# Fitting a minibinder to a bacterial alpha/beta fold hydrolase

The target hydrolase, possibly one domain of it: MIGFLVVTNCLAADYAKKQTVIADGHPIAVWSKEVPNPRGVILLHHGRTWSSLPDFDLQVQGEELSLMDGFNEAGFSVWAMDARGYGETPRDESGWNTPNRAAKDVSIVIDWLSRETGRKVHLWGWSMGSMIGQLVTQQYPQHIASLTLFGYPLKVLQR

The starting binder, 65 residues long: MAIEILSPDELEILIRIVEIMKRMAEYFGEPIEAELETIPIGSPYALYVYFDKNVNQTRAEVRPL

Backbone model:
Amino acid sequence: MIGFLVVTNCLAADYAKKQTVIADGHPIAVWSKEVPNPRGVILLHHGRTWSSLPDFDLQVQGEELSLMDGFNEAGFSVWAMDARGYGETPRDESGWNTPNRAAKDVSIVIDWLSRETGRKVHLWGWSMGSMIGQLVTQQYPQHIASLTLFGYPLKVLQR
Amino acid sequence: MAIEILSPDELEILIRIVEIMKRMAEYFGEPIEAELETIPIGSPYALYVYFDKNVNQTRAEVRPL
Repeated sequence: MIGFLVVTNCLAADYAKKQTVIADGHPIAVWSKEVPNPRGVILLHHGRTWSSLPDFDLQVQGEELSLMDGFNEAGFSVWAMDARGYGETPRDESGWNTPNRAAKDVSIVIDWLSRETGRKVHLWGWSMGSMIGQLVTQQYPQHIASLTLFGYPLKVLQR
Repeated sequence: MAIEILSPDELEILIRIVEIMKRMAEYFGEPIEAELETIPIGSPYALYVYFDKNVNQTRAEVRPL
């Protein structure tokens, strides 16, 4: 029965783990699915309507719709952050998550990830998150290995 | 500049993600418009990976920025 117990033990933790990163005094919810000895580190930023889990870890029985699981299957550890006022990240008292505020928050999460992993981060921005990702990359590039833009409205962002 | 911006393994992940995006569009009954653009920092080139419905295949192209 070689590997019987070891192989079966790795399957129960398919749901994302929640962590909190403090960004200028504000708690940012960050969800992760890690693999051992990862090939790289991914940070995902969701779109305007939903949040990290619906956008990136959609779990439907009998369907393979999770982008986070896709990254894990390819050997990448993946994080997804909830922007202020989305998912489990509270609104701040200003009530306003400006593009510059959002970009700074992403940069702080990237700095945290880089310290935790010792790696530069591959930033992925979906829909509205692609605009934030471009801004982050322009303003705070030092720990970003690459920027990937995807999802709707990708056509609107093309020049 | 050469296409050393991505290893073969990194290209494979981009293809996998486009395929998941395609499955999501199919699941929701939406038009299949699965595409992504990857820009290695400091590169003068981007890699586009997309589902080409005219040939029913996921394709990759290198484009200058």

The binder's first helix lies across the target's Leu67, Phe71, Ala74, Phe76 and Trp124, reaching the loop from Val60 to Ser66. Its first strand pairs with the target's backbone from Ala145 to Leu149. All structures and binding effects here are computed predictions, not laboratory measurements.

Each candidate is compared with the parent, the best design so far, which stays unless replaced. Changed residues belong to the binder, and the residues they touch belong to the target.

## The helix and the paired strand

Q: Is R16F/Y27F/F28W/I41F a better binder than the parent?

A: No, it is predicted to be far poorer. In the parent, helix residues Arg16, Tyr27 and Phe28 respectively graze Glu73 and Ala74, rest on the target's loop, and touch Leu58. Ile41, just beyond the strand, lies against Ile144 to Ser146. The candidate cannot be placed reliably, so no single change can be blamed.

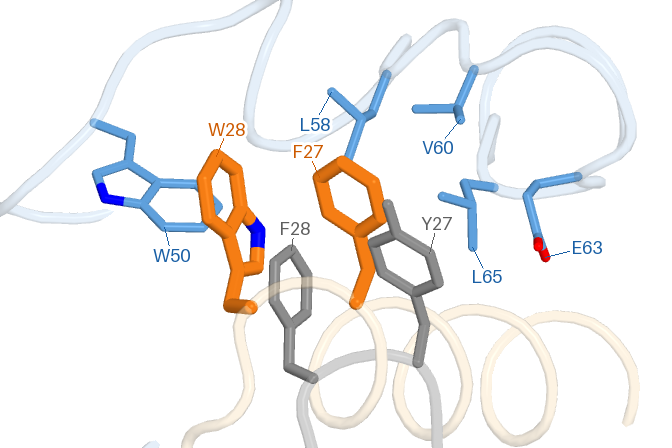
Y27F and F28W with target Trp50, Leu58, Val60, Glu63 and Leu65; in close-ups, old side chains are gray, new ones orange and target residues blue. Only one of the repeated predictions is pictured each time, with dashes for its possible hydrogen bonds; the discussion ignores those that don't recur across predictions.

Q: After I20D/E35I/L36V/E37G, does binding go down?

A: Yes, predicted binding falls sharply, and the pose becomes uncertain. In the parent, Ile20 covers Leu65 to Leu67. Along the strand, Glu35 touches Leu154, Leu36 meets Trp124, Thr148 and Phe150, and Glu37 pairs with Leu149. Aspartate may bring charge onto a greasy patch, while glycine may loosen the strand.

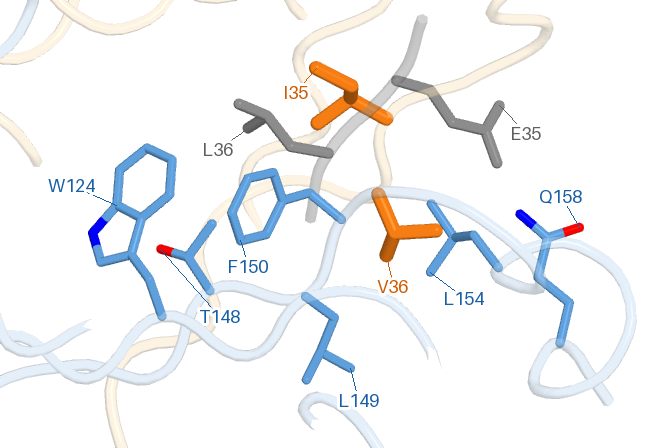
L36V and E35I, laid onto the parent's pose, with target Trp124, Thr148, Leu149, Phe150, Leu154 and Gln158.

Q: Would binding suffer with I17M/M24Q?

A: No, it is predicted to improve, and this becomes the parent. In mid-helix, Met17 keeps isoleucine's contacts with Leu67, Phe71 and Trp124 and adds Gly70. Gln24 still lies against Leu65, but its amide also hydrogen-bonds to that residue's backbone. Either gain might outweigh the contact lost between binder Leu36 and Phe150.

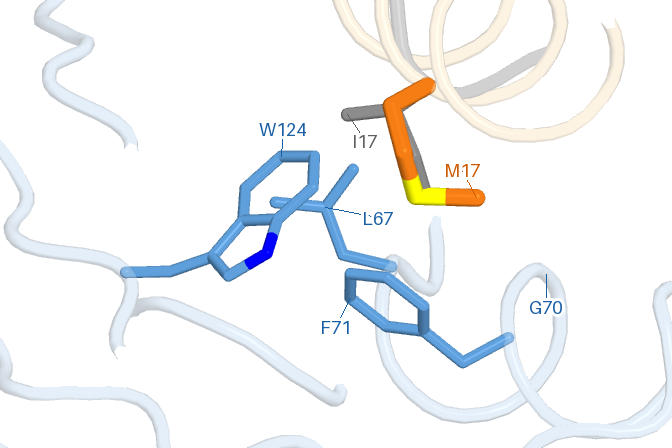
I17M with target Leu67, Gly70, Phe71 and Trp124.

Q: Is D9P/Y27L a tighter or a looser binder?

A: Looser, by prediction. Near the helix's start, Pro9 still touches Arg39 but lacks aspartate's salt bridge. At the far end, Leu27 keeps Glu63 and Leu65 but misses Val60, which tyrosine reaches. Binder Arg23 trades its bonds to Glu64 for a salt bridge with Glu63, and binder Arg16 pairs with Glu64, apparently without making up the losses.

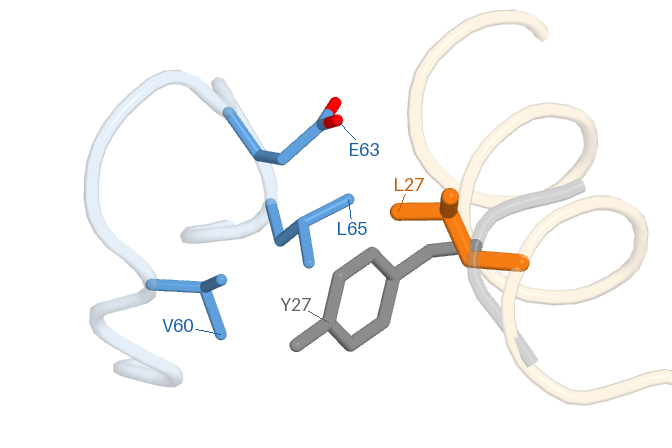
Y27L with target Val60, Glu63 and Leu65.

Q: What does D9Y/A25F/Y27P/E37K do to complex formation?

A: It is predicted to be strongly disfavoured, with no dependable pose. The changes remove the charge that pairs with Arg39, enlarge Ala25, which has no steady partner, and reverse a charge on the paired strand. Proline also replaces the ring resting on the target's loop and, lacking a backbone NH, may distort the helix.

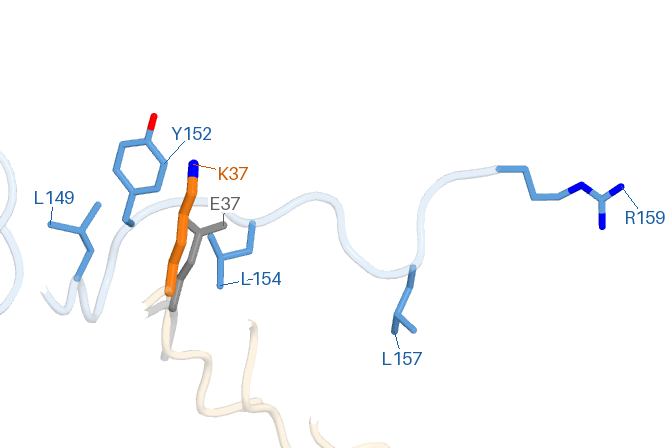
E37K with target Leu149, Tyr152, Leu154, Leu157 and Arg159.

## The polar margins

Q: Would dropping Q24E/I41K mean missing a better binder?

A: No, predicted binding declines steeply. Glu24 loses the hydrogen bond to Leu65 and only grazes it and Leu58, plausibly because a carboxylate cannot donate as an amide does. Lys41 keeps the backbone pairing with Ala145 and bonds to Pro141's backbone. However, it gives up Ile144 and Ser146 and puts a positive charge near Lys120.

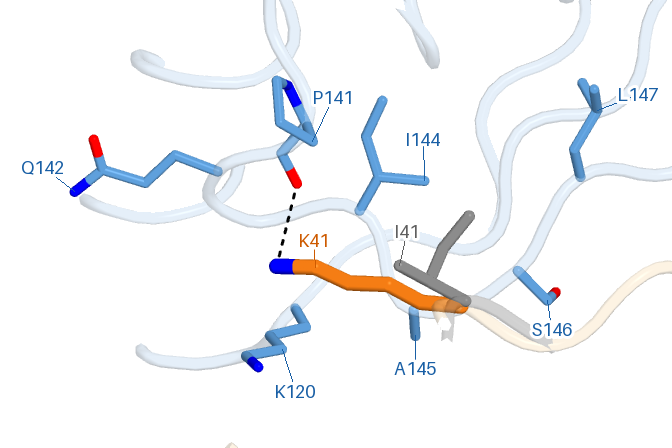
I41K with target Lys120, Pro141, Gln142, Ile144, Ala145, Ser146 and Leu147.

Q: Does E10R/Q24A make a better binder?

A: No, a much poorer one is predicted. Glu10 only brushes Arg39, whereas Arg10 touches Phe76 but sets like charge beside Arg39. Ala24 cannot make glutamine's hydrogen bond and hardly reaches Leu65. The binder shifts, gaining contacts with Leu67, Trp126 and Trp50 while losing others with Phe71, Glu63 and Leu154.

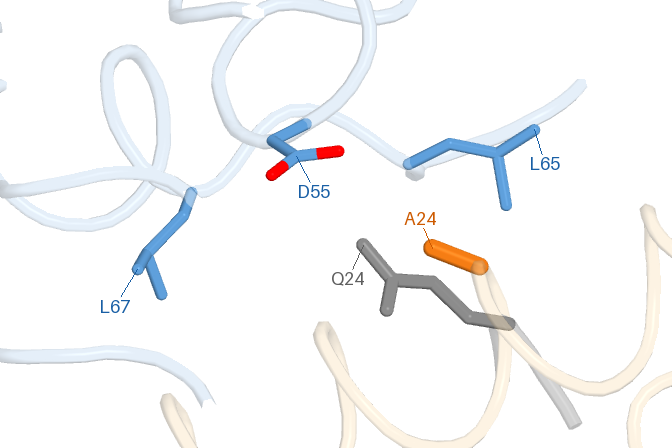
Q24A with target Asp55, Leu65 and Leu67.

Q: Does binding go down after E10D/A25M/P31W/E33Q?

A: Yes, the predicted drop is large. Asp10 gains a salt bridge with Arg39, but Met25, Trp31 and Gln33 only skim Trp126 and the stretch from Tyr152 to Leu154, replacing residues with little contact themselves. Elsewhere, binder Leu36 regains Phe150, while contacts with Ser66 and Leu154 vanish. These exchanges do not explain so large a fall.

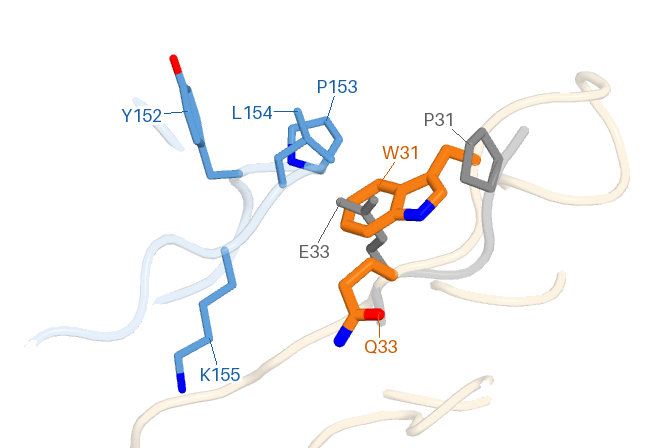
E33Q and P31W with target Tyr152, Pro153, Leu154 and Lys155.

Q: If R23I/P31W were made, would binding suffer?

A: Yes, badly, according to the prediction. Arg23 holds Glu64 by a salt bridge and a hydrogen bond to its backbone; isoleucine can supply neither. Binder Ile20 also loses Ser66. Trp31 finds no steady partner, but both candidates carrying it fare poorly, so losing the proline in this binder loop may contribute.

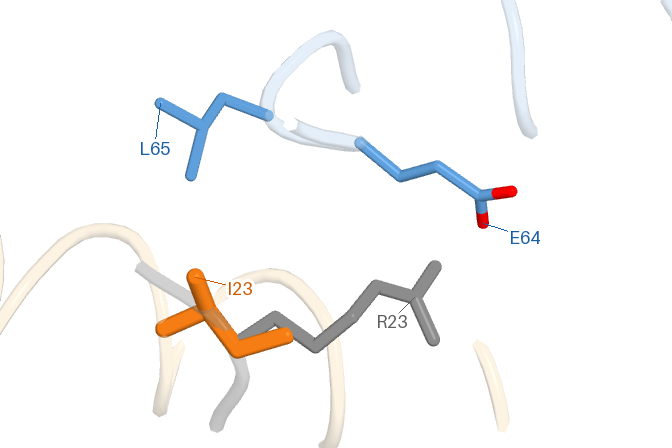
R23I with target Glu64 and Leu65.

## The hydrophobic face and its surroundings

Q: Does I13T/M21L bind more tightly or more loosely?

A: More tightly, in the model, and it becomes the parent. On the helix, the smaller Thr13 keeps isoleucine's contacts with Phe71, Ala74 and Phe76. Leu21 keeps Phe150 and adds Leu67, which binder Met17 releases in this model, while binder Leu36 regains Phe150. The pair may let the hydrophobic face settle more snugly.

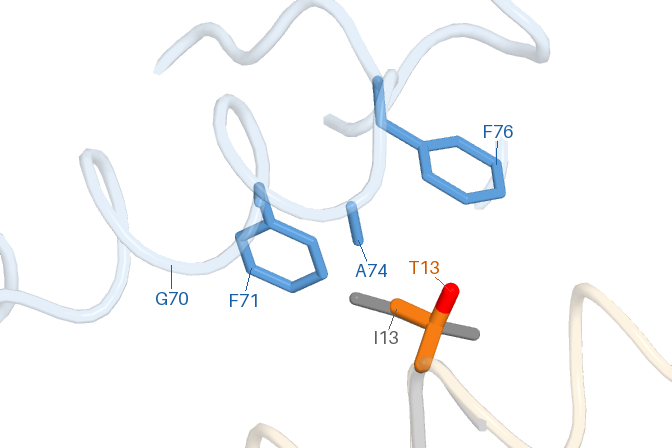
I13T with target Gly70, Phe71, Ala74 and Phe76.

Q: How does L6V/D9E/F28L/L47V affect complex formation?

A: It is predicted to be favoured, and all four changes pass into the parent. Position 6, before the helix, and position 47, on the second strand, have no steady partner before or after. Glu9 touches Arg39 less than aspartate does, and Leu28 gives up Leu58. The contacts leave this gain unexplained.

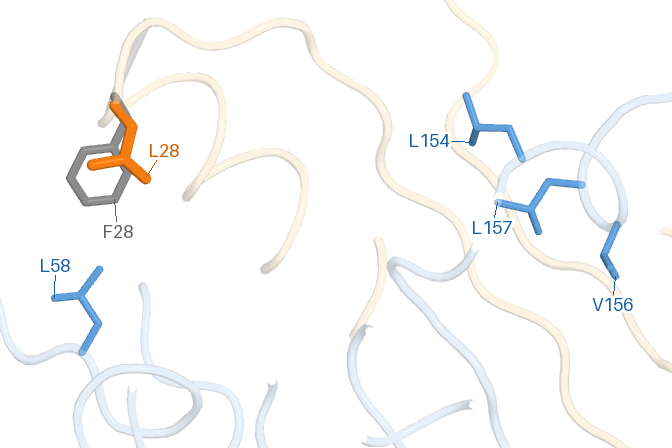
F28L with target Leu58, Leu154, Val156 and Leu157.

Q: Would passing over L36M/R63H cost us a better binder?

A: No, it is predicted to bind about the same, so the parent stays. Flexible Met36 keeps Trp124 and Thr148 and reaches Phe150, which leucine misses in the parent's model. On the third strand, His63 sheds both the like-charge encounter and the contact with Arg159. Binder Glu37 gains a hydrogen bond to Gln158. Added contacts need not bring a predicted gain.

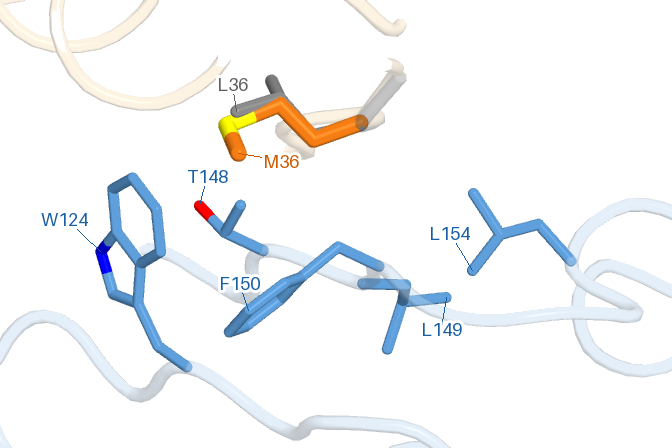
L36M with target Trp124, Thr148, Leu149, Phe150 and Leu154.

Q: Is Y27L/L36Y/E37P/E61M an improvement on the parent?

A: No, it is predicted to bind far more poorly, and no trustworthy pose emerges. Proline may disrupt position 37's backbone pairing with Leu149, and tyrosine may crowd Leu36's place against Trp124 and Thr148. The ring at 27 is lost too, while Glu61 has no steady contact to lose.

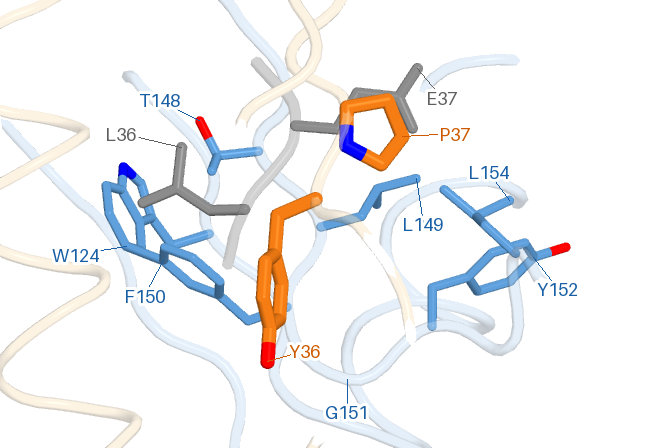
E37P and L36Y with target Trp124, Thr148, Leu149, Phe150, Gly151, Tyr152 and Leu154.

Q: With I20Y/L36Q, does binding weaken?

A: Yes, it is predicted to weaken greatly. Tyr20 leaves isoleucine's seat on Leu65 to Leu67, touching Glu64 and Gly70 and hydrogen-bonding to Glu73. Polar Gln36 touches Thr148 and Phe150 but loses Trp124. Binder Thr13 also loses Phe71 and Ala74. New contacts at the rim seem a poor exchange for this hydrophobic packing.

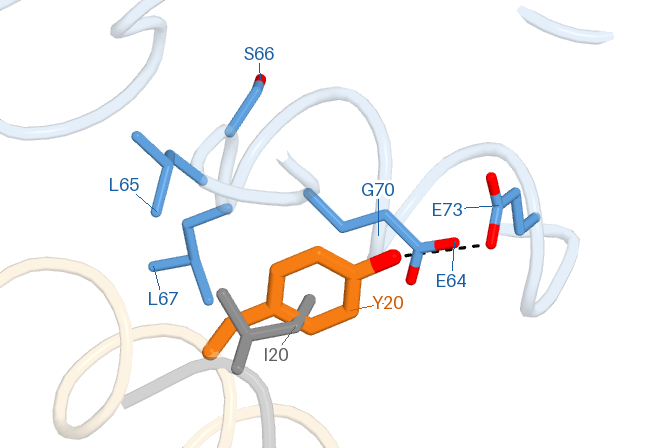
I20Y with target Glu64, Leu65, Ser66, Leu67, Gly70 and Glu73.

Q: Would E12Q/M17I hurt binding?

A: No, it is expected to hold steady, and the parent is kept. Position 12 on the helix has no steady partner either way. Ile17 loses Gly70 but retains Leu67, Phe71 and Trp124. Either hydrophobic residue therefore seems adequate, hinting that Gln24 matters more in the earlier I17M/M24Q gain, though it is never tested alone.

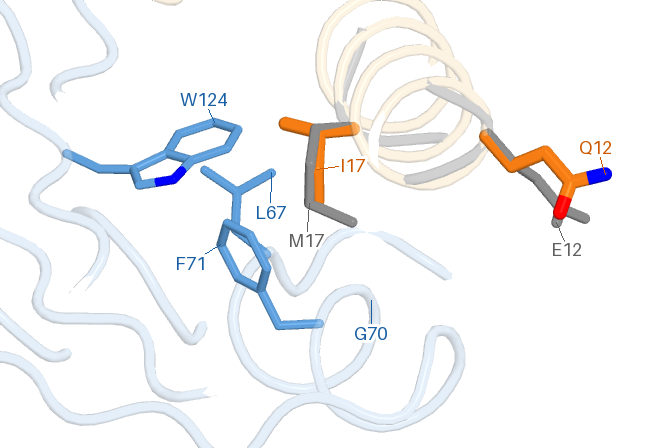
M17I and E12Q with target Leu67, Gly70, Phe71 and Trp124.

Q: Is E9D/I39Y/P44T/T58V tighter or looser than the parent?

A: It is predicted to be looser. Asp9 restores the salt bridge with Arg39, and on the paired strand Tyr39 keeps the backbone bond to Leu147 while adding contact with Leu149. Positions 44 and 58, in a loop and the third strand, have no steady partner. The contacts do not account for the decline.

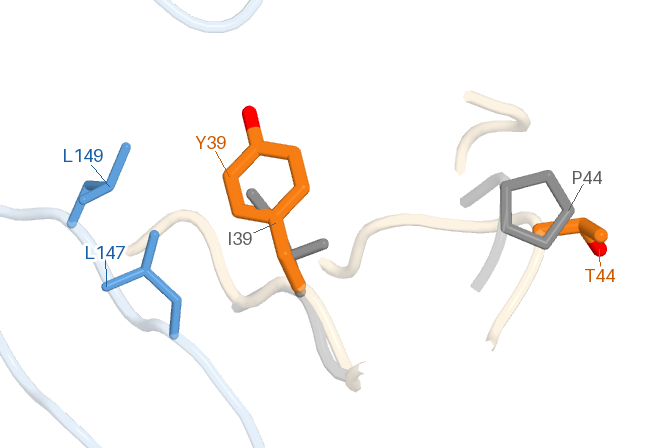
I39Y and P44T with target Leu147 and Leu149.

## The interface as a whole

The best design carries L6V/D9E/I13T/M17's change from isoleucine (I17M), together with M21L/M24Q/F28L/L47V. It is predicted to bind far better than the start, with a confidently modelled interface.

Its sequence: MAIEIVSPEELETLIRMVEILKRQAEYLGEPIEAELETIPIGSPYAVYVYFDKNVNQTRAEVRPL

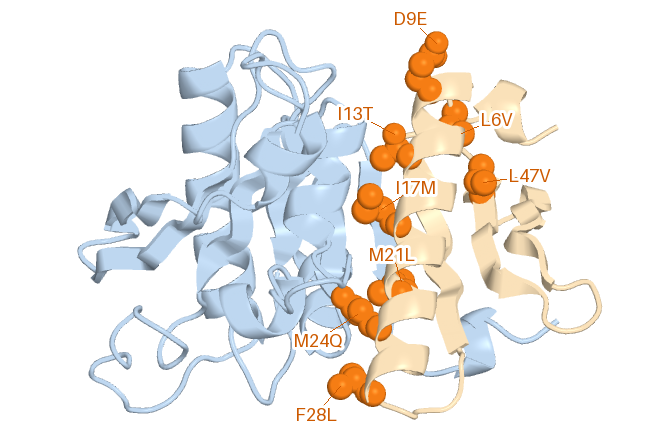
The final complex, with the target pale blue, the binder pale orange and side chains that differ from the start as orange spheres.

The predictions favor a helix with moderately sized hydrophobic side chains over the target's Leu67, Phe71, Trp124 and Phe150: Leu14, methionine or isoleucine at 17, Ile20 and Leu21, with threonine sufficient at 13. Along the margin, they favor Arg16 pairing with target Glu73, Arg23 with Glu64, Gln24 bonding to the backbone of Leu65, and Tyr27 reaching Val60.

On the binder's strand, they favor intact backbone pairing at 37, 39 and 41, Thr38 bonding to target Thr148, leucine or methionine at 36, and isoleucine at 41. A salt bridge to target Arg39 appears optional.

Since changes always come in groups, the warnings are inferences. The predictions disfavour proline or glycine in the paired strand, proline late in the helix, tryptophan at 31, charged or bulky residues at 20, loss of the hydrogen-bond donors at 23 and 24, and new positive charges beside the target's Arg39 or Lys120.